The starting design was a 122-residue nanobody directed at a bacterial thioredoxin family protein.

Target sequence: MKITILHNKTCNIWRTTKGIIETILKESNLSAEIEEIAVANDAEAQEHHFAGSPQVLIDGQDIDPMARKVTNYHESGCRFYIWKDKLHEGPPKEMLEEAILNKK

Starting nanobody: QWQLVESGGGLVQAGGSLRLSCTASGFTFSDYNMGWYRQTAGNEREWVAFILTNGITGYADSVKGRFTISRDNAKNTVYLQMNSLKPEDTAVYYCAAHSDYLTRSPRSAAYWGQGTPVTVSS

Computed backbone of the complex, before any changes:
Amino acid sequence: MKITILHNKTCNIWRTTKGIIETILKESNLSAEIEEIAVANDAEAQEHHFAGSPQVLIDGQDIDPMARKVTNYHESGCRFYIWKDKLHEGPPKEMLEEAILNKK
Amino acid sequence: QWQLVESGGGLVQAGGSLRLSCTASGFTFSDYNMGWYRQTAGNEREWVAFILTNGITGYADSVKGRFTISRDNAKNTVYLQMNSLKPEDTAVYYCAAHSDYLTRSPRSAAYWGQGTPVTVSS
């Protein structure tokens, strides 16, 4: 399992997201390769199909299926996640758990 | 031609309240997520609040508990109720419409209003 965290310099929520992922892996006795990619400009955002910071990919697939609707790729901004009818500024732990544990 | 027109700005004393309105025309308002941003001189536009097409809302930490965003699709209007205003809330407030998945970035907006100034005096 490869977990990729894409982030930018204007949104620091990715550090919390990484900590949550590491906690889930430890609690579940799972190992995964964790890759971090800093998106520095719009050209890199286009190249990576960057849907905003933090973006979490599991084996190359965004954990949020709604990310496929994103067409305006740019390097700036904190990304919103919708979970259980609430707006979050990063993927909540339950969303990450479902994505990680269902990818066995 | 699409249009977003903000109103309700003005001068208010600290601790006071204002209600901003933004009326849309020229596009299907109910299909768009709506947001408020604010800008001070020499700074980037700062996200304040969003309301999604399904009514889910979100707020910047600096305004949580003081500001309330709402929408009335029958009137093509989004509102920002601003309570317990502070001098640091002084800015030009902009209405924005978003057709795609959201980030805080002002670059994710499809349409912008011209802004309404708010001044909060101490």

All structures and binding effects described here were computed, not measured. Residues are numbered sequentially along each chain, without an antibody numbering scheme.

The nanobody's CDR3 lay along the target, with L102 and R104 pairing backbone to backbone with target F80 and C78. Binder R104 and R107 formed salt bridges with target E89 and D42, respectively, and binder S105 hydrogen-bonded to target S76. Framework W47 and CDR2 F50 rested against target F80, while CDR2 L52 and I56 covered target I82 and D85 to L87. Each step modified the template, meaning the best design so far.

## Step 1: S105T and S108T

S105T with S108T was expected to hurt binding. Binder S105 had hydrogen-bonded to target S76, while S108 only grazed the target. Threonine keeps the hydroxyl but adds a methyl group that may have crowded the loop, although no reliable pose emerged to show this.

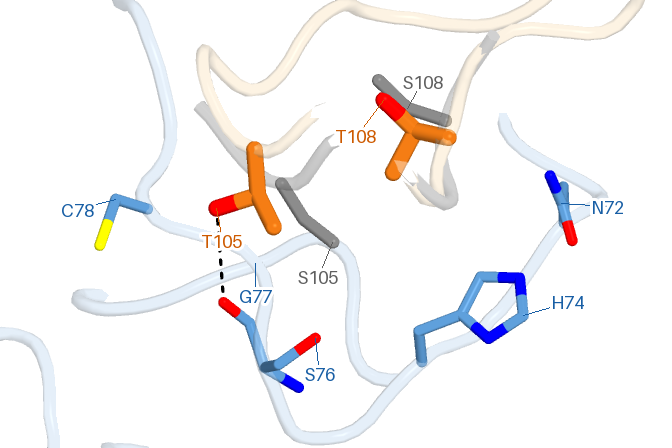
S105T and S108T near target N72, H74 and S76, with old side chains gray, new ones orange and target residues blue. In every panel, a dashed line is a polar contact in that particular model; a bond that most other predictions lack is treated as absent in the text.

## Step 2: I56L and R107L

Computed binding went down with I56L and R107L. Binder I56 had lain against target D85, K86 and L87, and binder R107 had paired with target D42. The variant's placement was uncertain, but leucine cannot form that salt bridge, a plausible cost.

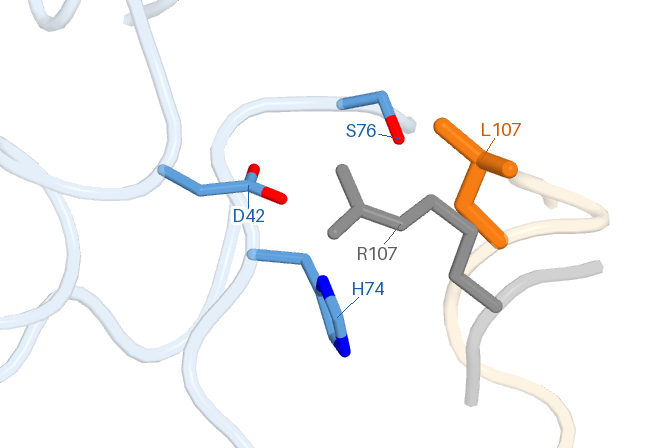
R107L beside target D42, H74 and S76.

## Step 3: D100R and S108Y

D100R plus S108Y was far inferior by the score. Both original residues sat at the fringe of the interface near target N72, so their faint contacts do not explain the drop. The larger replacements may not have fitted, but the complex could not be modelled with confidence.

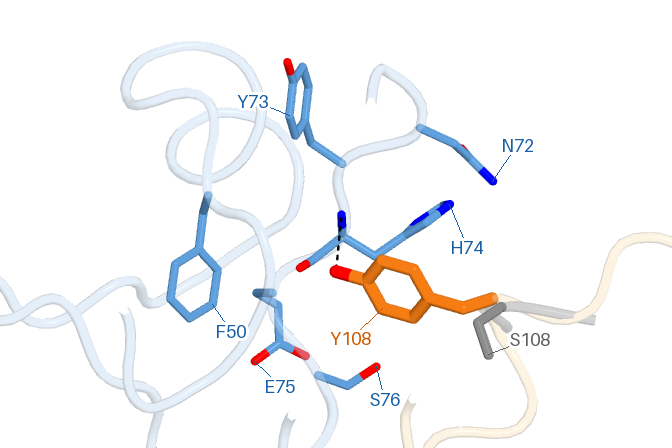
S108Y near target N72, Y73, H74 and E75.

## Step 4: R104P and R107K

R104P and R107K together were expected to reduce affinity. Binder R104 had bonded to the backbone of target C78 and paired with target E89. No dependable pose was found, but proline lacks both a charge and a backbone NH, and could have disrupted either interaction.

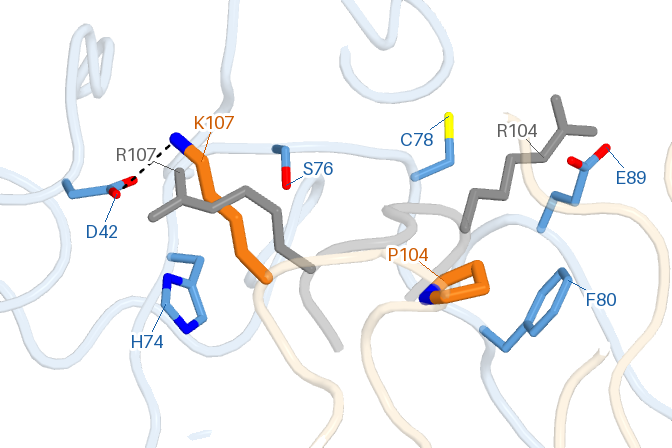
R104P and R107K with target D42, H74, C78, F80 and E89.

## Step 5: G58A and D100G

G58A with D100G left computed binding about level, and the template was kept. Binder A58 made fuller contact with target L87, while G100 remained marginal. Elsewhere, binder Y101 and R107 lost hydrogen bonds to target F80 and N72, so gains and losses may have cancelled.

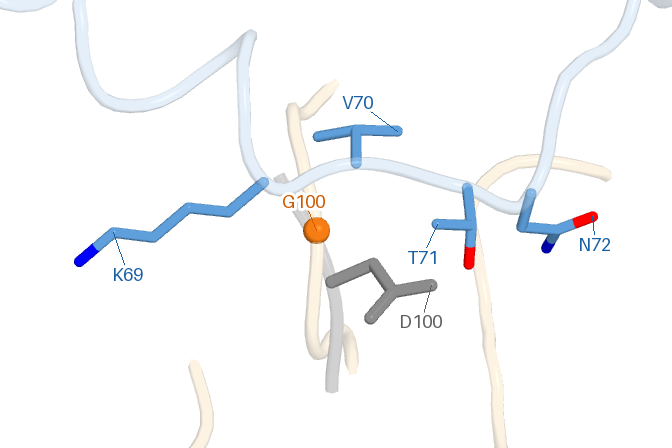
D100G beside target K69, V70, T71 and N72.

## Step 6: L102K and R104W

The modelled interface deteriorated sharply with L102K and R104W. The original residues had supplied the backbone pairing and leaned on target F80. A charge beside that ring, or a bulky indole replacing the partner of target E89, may have been unsuitable, though the new contacts could not be established.

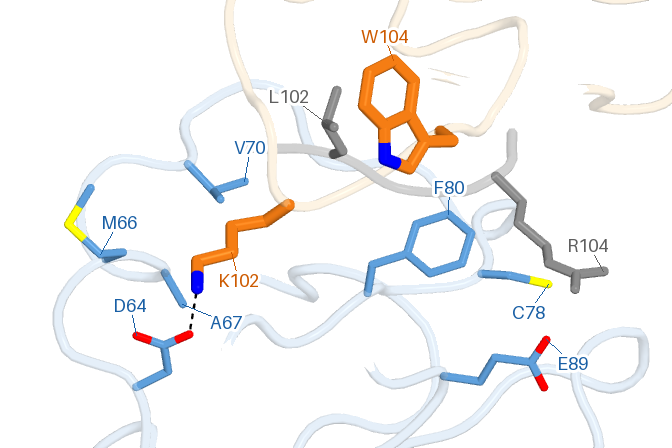
L102K and R104W among target M66, V70, C78, F80 and E89.

## Step 7: T103I and R107Y

T103I and R107Y were expected to hurt considerably. Binder T103 had fitted against target G77 and C78, where isoleucine would need more room, and tyrosine could not replace the charge facing target D42. Without a trustworthy pose, both explanations remained conjecture.

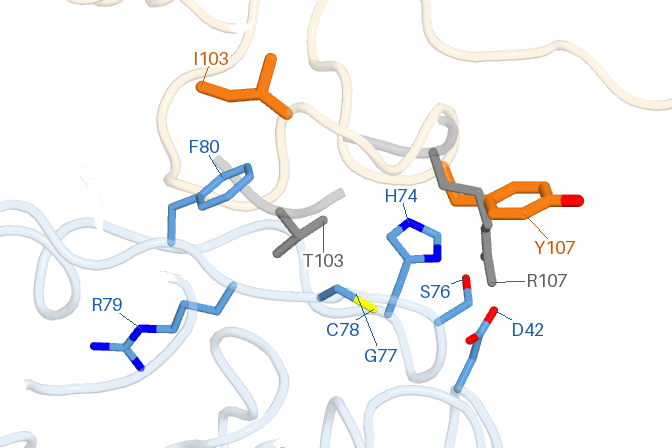
T103I and R107Y near target D42, H74, G77 and C78.

## Step 8: Y101W and R104N

Y101W with R104N was far superior by the score and became the template. Binder Y101 had hydrogen-bonded to target D64 and the F80 backbone. W101 gave up those bonds and spread across target M66, F80, I82 and L87, a hydrophobic patch suited to an indole.

Binder N104 kept the backbone pairing with target C78, added a side-chain hydrogen bond to that backbone, and replaced the salt bridge to target E89 with a hydrogen bond. Its short amide may have secured the loop, but either substitution could have driven the gain.

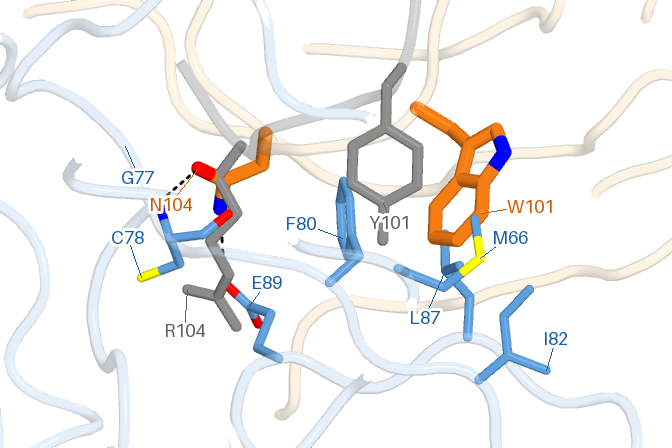
Y101W and R104N with target M66, C78, F80, I82, L87 and E89, the old binder laid onto the new pose.

## Step 9: L102S and R107Y

Computed binding fell steeply when L102S and R107Y were made in the new template. Binder S102 lost the contact with target V70 and the backbone bond to target F80, while Y107 lost the salt bridge to target D42. The pose shifted, probably because separate anchors were released together.

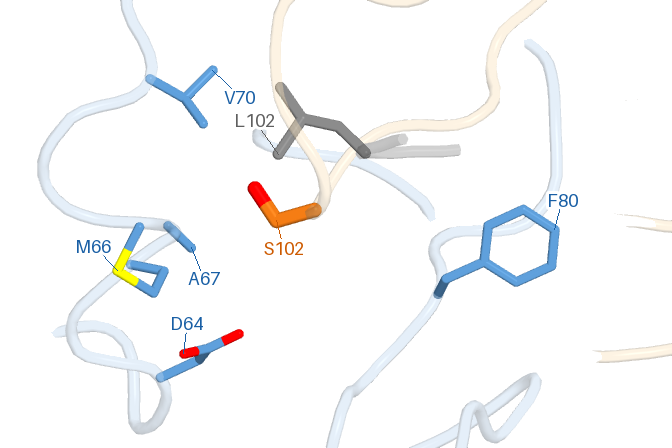
L102S near target M66, V70 and F80.

## Step 10: F50Y and S105E

The pair F50Y and S105E was inferior by the score. Binder E105 still hydrogen-bonded to target S76, but binder Y50 no longer reached target L87. Binder W101 also left that leucine, and binder T57 lost its backbone bond to it, suggesting that this side of the interface had loosened.

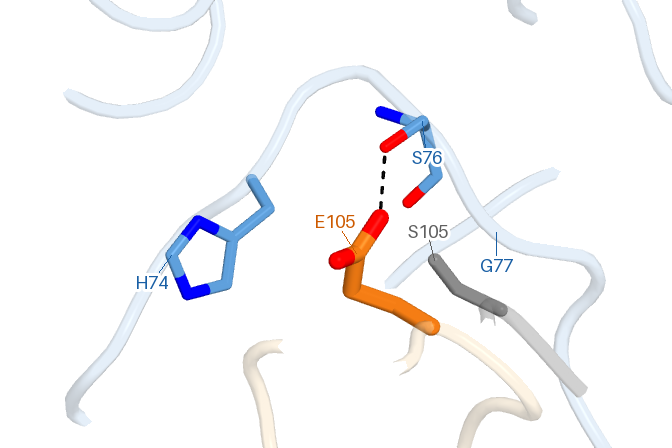
S105E beside target H74, S76 and G77.

## Step 11: W101Y and T103H

The reversion W101Y, combined with T103H, was expected to reduce affinity. Binder H103 gained a hydrogen bond to target H74, but the tyrosine lacked tryptophan's contact with target F80. Bonds from binder T57 and N104 to target L87 and E89 also disappeared, and these losses may have outweighed the gain.

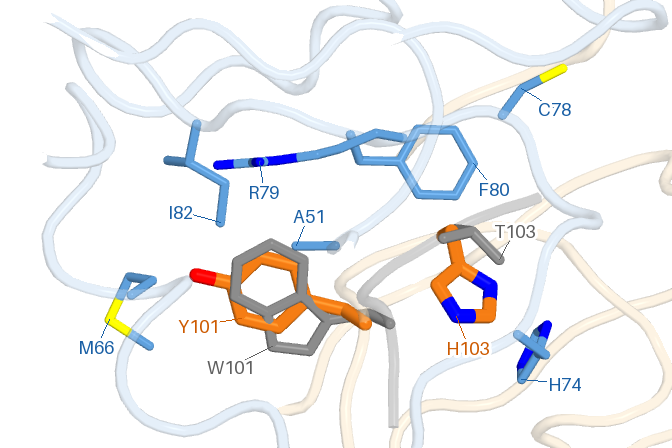
W101Y and T103H among target M66, H74, R79, F80 and I82.

## Step 12: N104L and S105P

With N104L and S105P, the modelled interface deteriorated severely. The original side chains had hydrogen-bonded to target C78, E89 and S76, which neither replacement could do. Proline may also have distorted the loop, although the variant's position was too uncertain to tell.

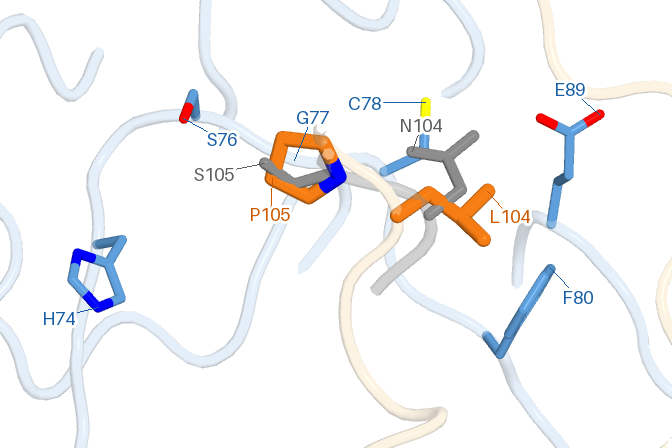
N104L and S105P near target S76, C78, F80 and E89.

## Step 13: I56F and W101P

I56F together with W101P was expected to hurt greatly. Binder P101 made no lasting contact where tryptophan had covered the hydrophobic patch. Binder F56 retained target I82 and D85 but lost K86 and L87. Reduced coverage and a constrained CDR3 backbone were both plausible causes.

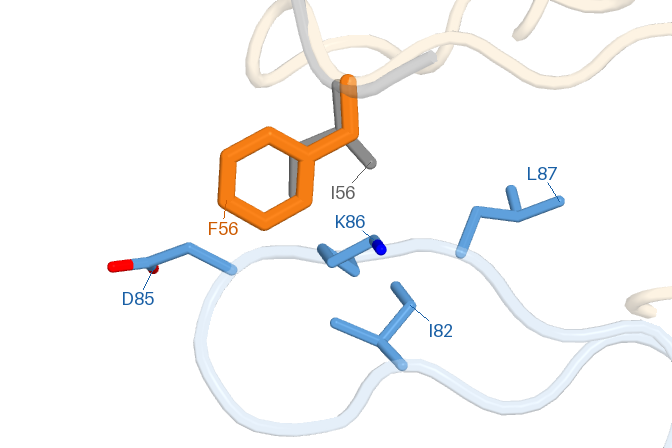
I56F beside target I82, D85, K86 and L87.

## Step 14: T103S and N104Y

Computed binding dropped markedly with T103S and N104Y. Binder Y104 preserved the backbone pairing with target C78 but lost asparagine's side-chain bonds to target C78 and E89. Binder W101 also slipped off target F80 and I82. A new bond from binder S103 to the target C78 backbone apparently did not compensate.

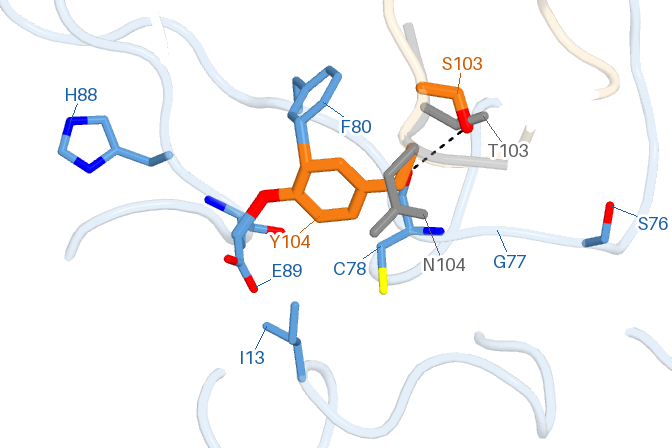
T103S and N104Y with target G77, C78, F80 and E89.

## Step 15: L102E and T103H

L102E plus T103H proved far inferior by the score. Binder E102 kept its backbone bond to target F80 but lost leucine's contact with target V70. Binder H103 left target C78 and bonded to the backbone of target A51. Placing a carboxylate in largely nonpolar surroundings may have been costly.

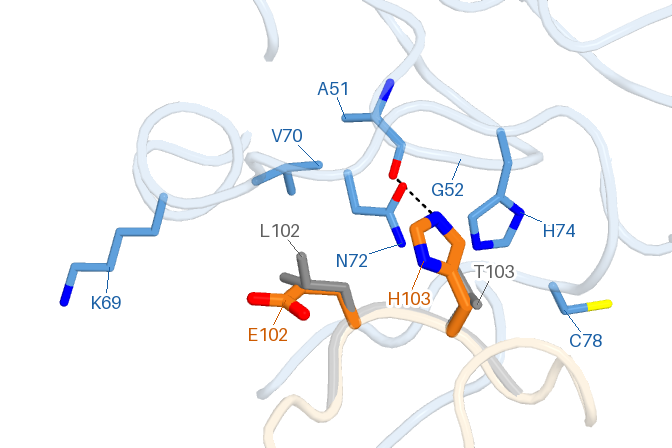
L102E and T103H near target A51, V70, H74 and C78.

## Step 16: G58K and W101N

G58K with W101N was expected to enhance affinity, and both were carried into the template. Where glycine had scarcely reached target L87, binder K58 lay against both F80 and L87. Binder N101 left the hydrophobic patch to touch target V70 and hydrogen-bond to the backbone of target N72. Binder T103 and R107 gained bonds to target H74 and N72.

The lysine's long aliphatic stem may have covered part of the surface that tryptophan vacated while asparagine engaged the target loop. Neither substitution was tested alone.

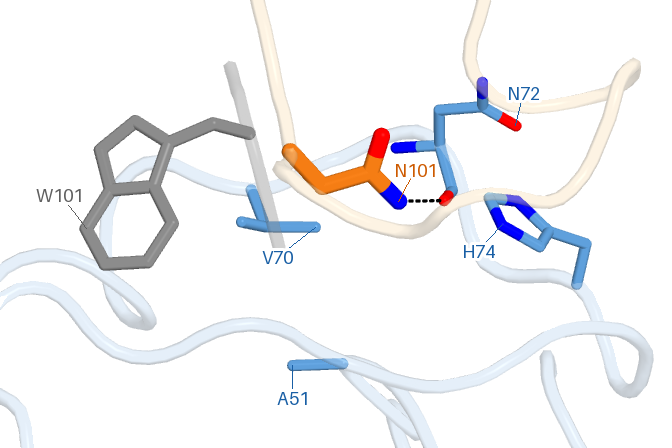
W101N with target A51, V70, N72 and H74, the old binder laid onto the new pose.

## Step 17: L102F and S105H

The modelled interface deteriorated substantially with L102F and S105H. The bonds to target F80 and S76 survived, but binder F102 leaned on target F80 where leucine had touched I82. Binder K58 lost target F80, and binder N101 lost its bond to target N72, suggesting that the larger rings disturbed their neighbours.

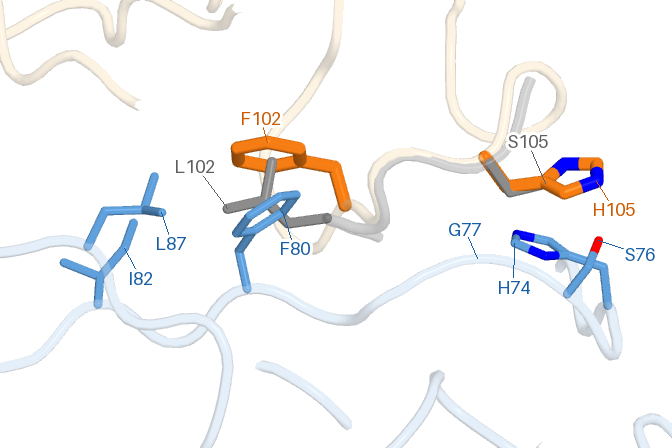
L102F and S105H among target H74, S76, F80 and I82.

## The resulting design

The best design came from step 16. It differed from the start by G58K, Y101N and R104N, was far superior to it by the score, and had a confidently predicted interface.

Final nanobody: QWQLVESGGGLVQAGGSLRLSCTASGFTFSDYNMGWYRQTAGNEREWVAFILTNGITKYADSVKGRFTISRDNAKNTVYLQMNSLKPEDTAVYYCAAHSDNLTNSPRSAAYWGQGTPVTVSS

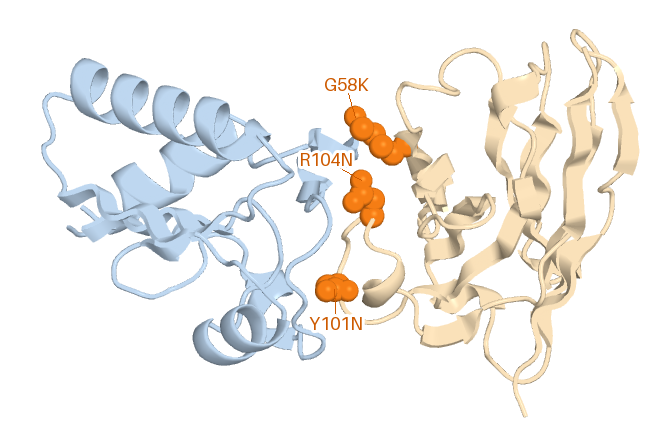
The whole final complex, with the target pale blue, the binder pale orange and the side chains of G58K, Y101N and R104N as orange spheres.

The predictions favored a CDR3 whose positions 102 and 104 paired with the backbone of target F80 and C78, supported by binder W47, F50, L52 and I56 over target F80, I82 and L87. Because substitutions always came in pairs, preferences at individual positions are inferences.

Within CDR3, the favored side chains were a medium-sized aliphatic leucine at 102, a hydrogen-bonding asparagine at 104, small hydroxyl residues at 103 and 105 facing target H74 and S76, and arginine at 107 opposite target D42. Binder position 101 could serve either as tryptophan on the hydrophobic patch or, better by the score, as asparagine against the target loop, with lysine at 58 covering target F80 and L87.

The predictions disfavored variants with proline at binder positions 101, 104 or 105, polar, charged or aromatic residues at 102, bulky hydrophobic residues at 104, larger side chains at 105, or any of the tested replacements for R107.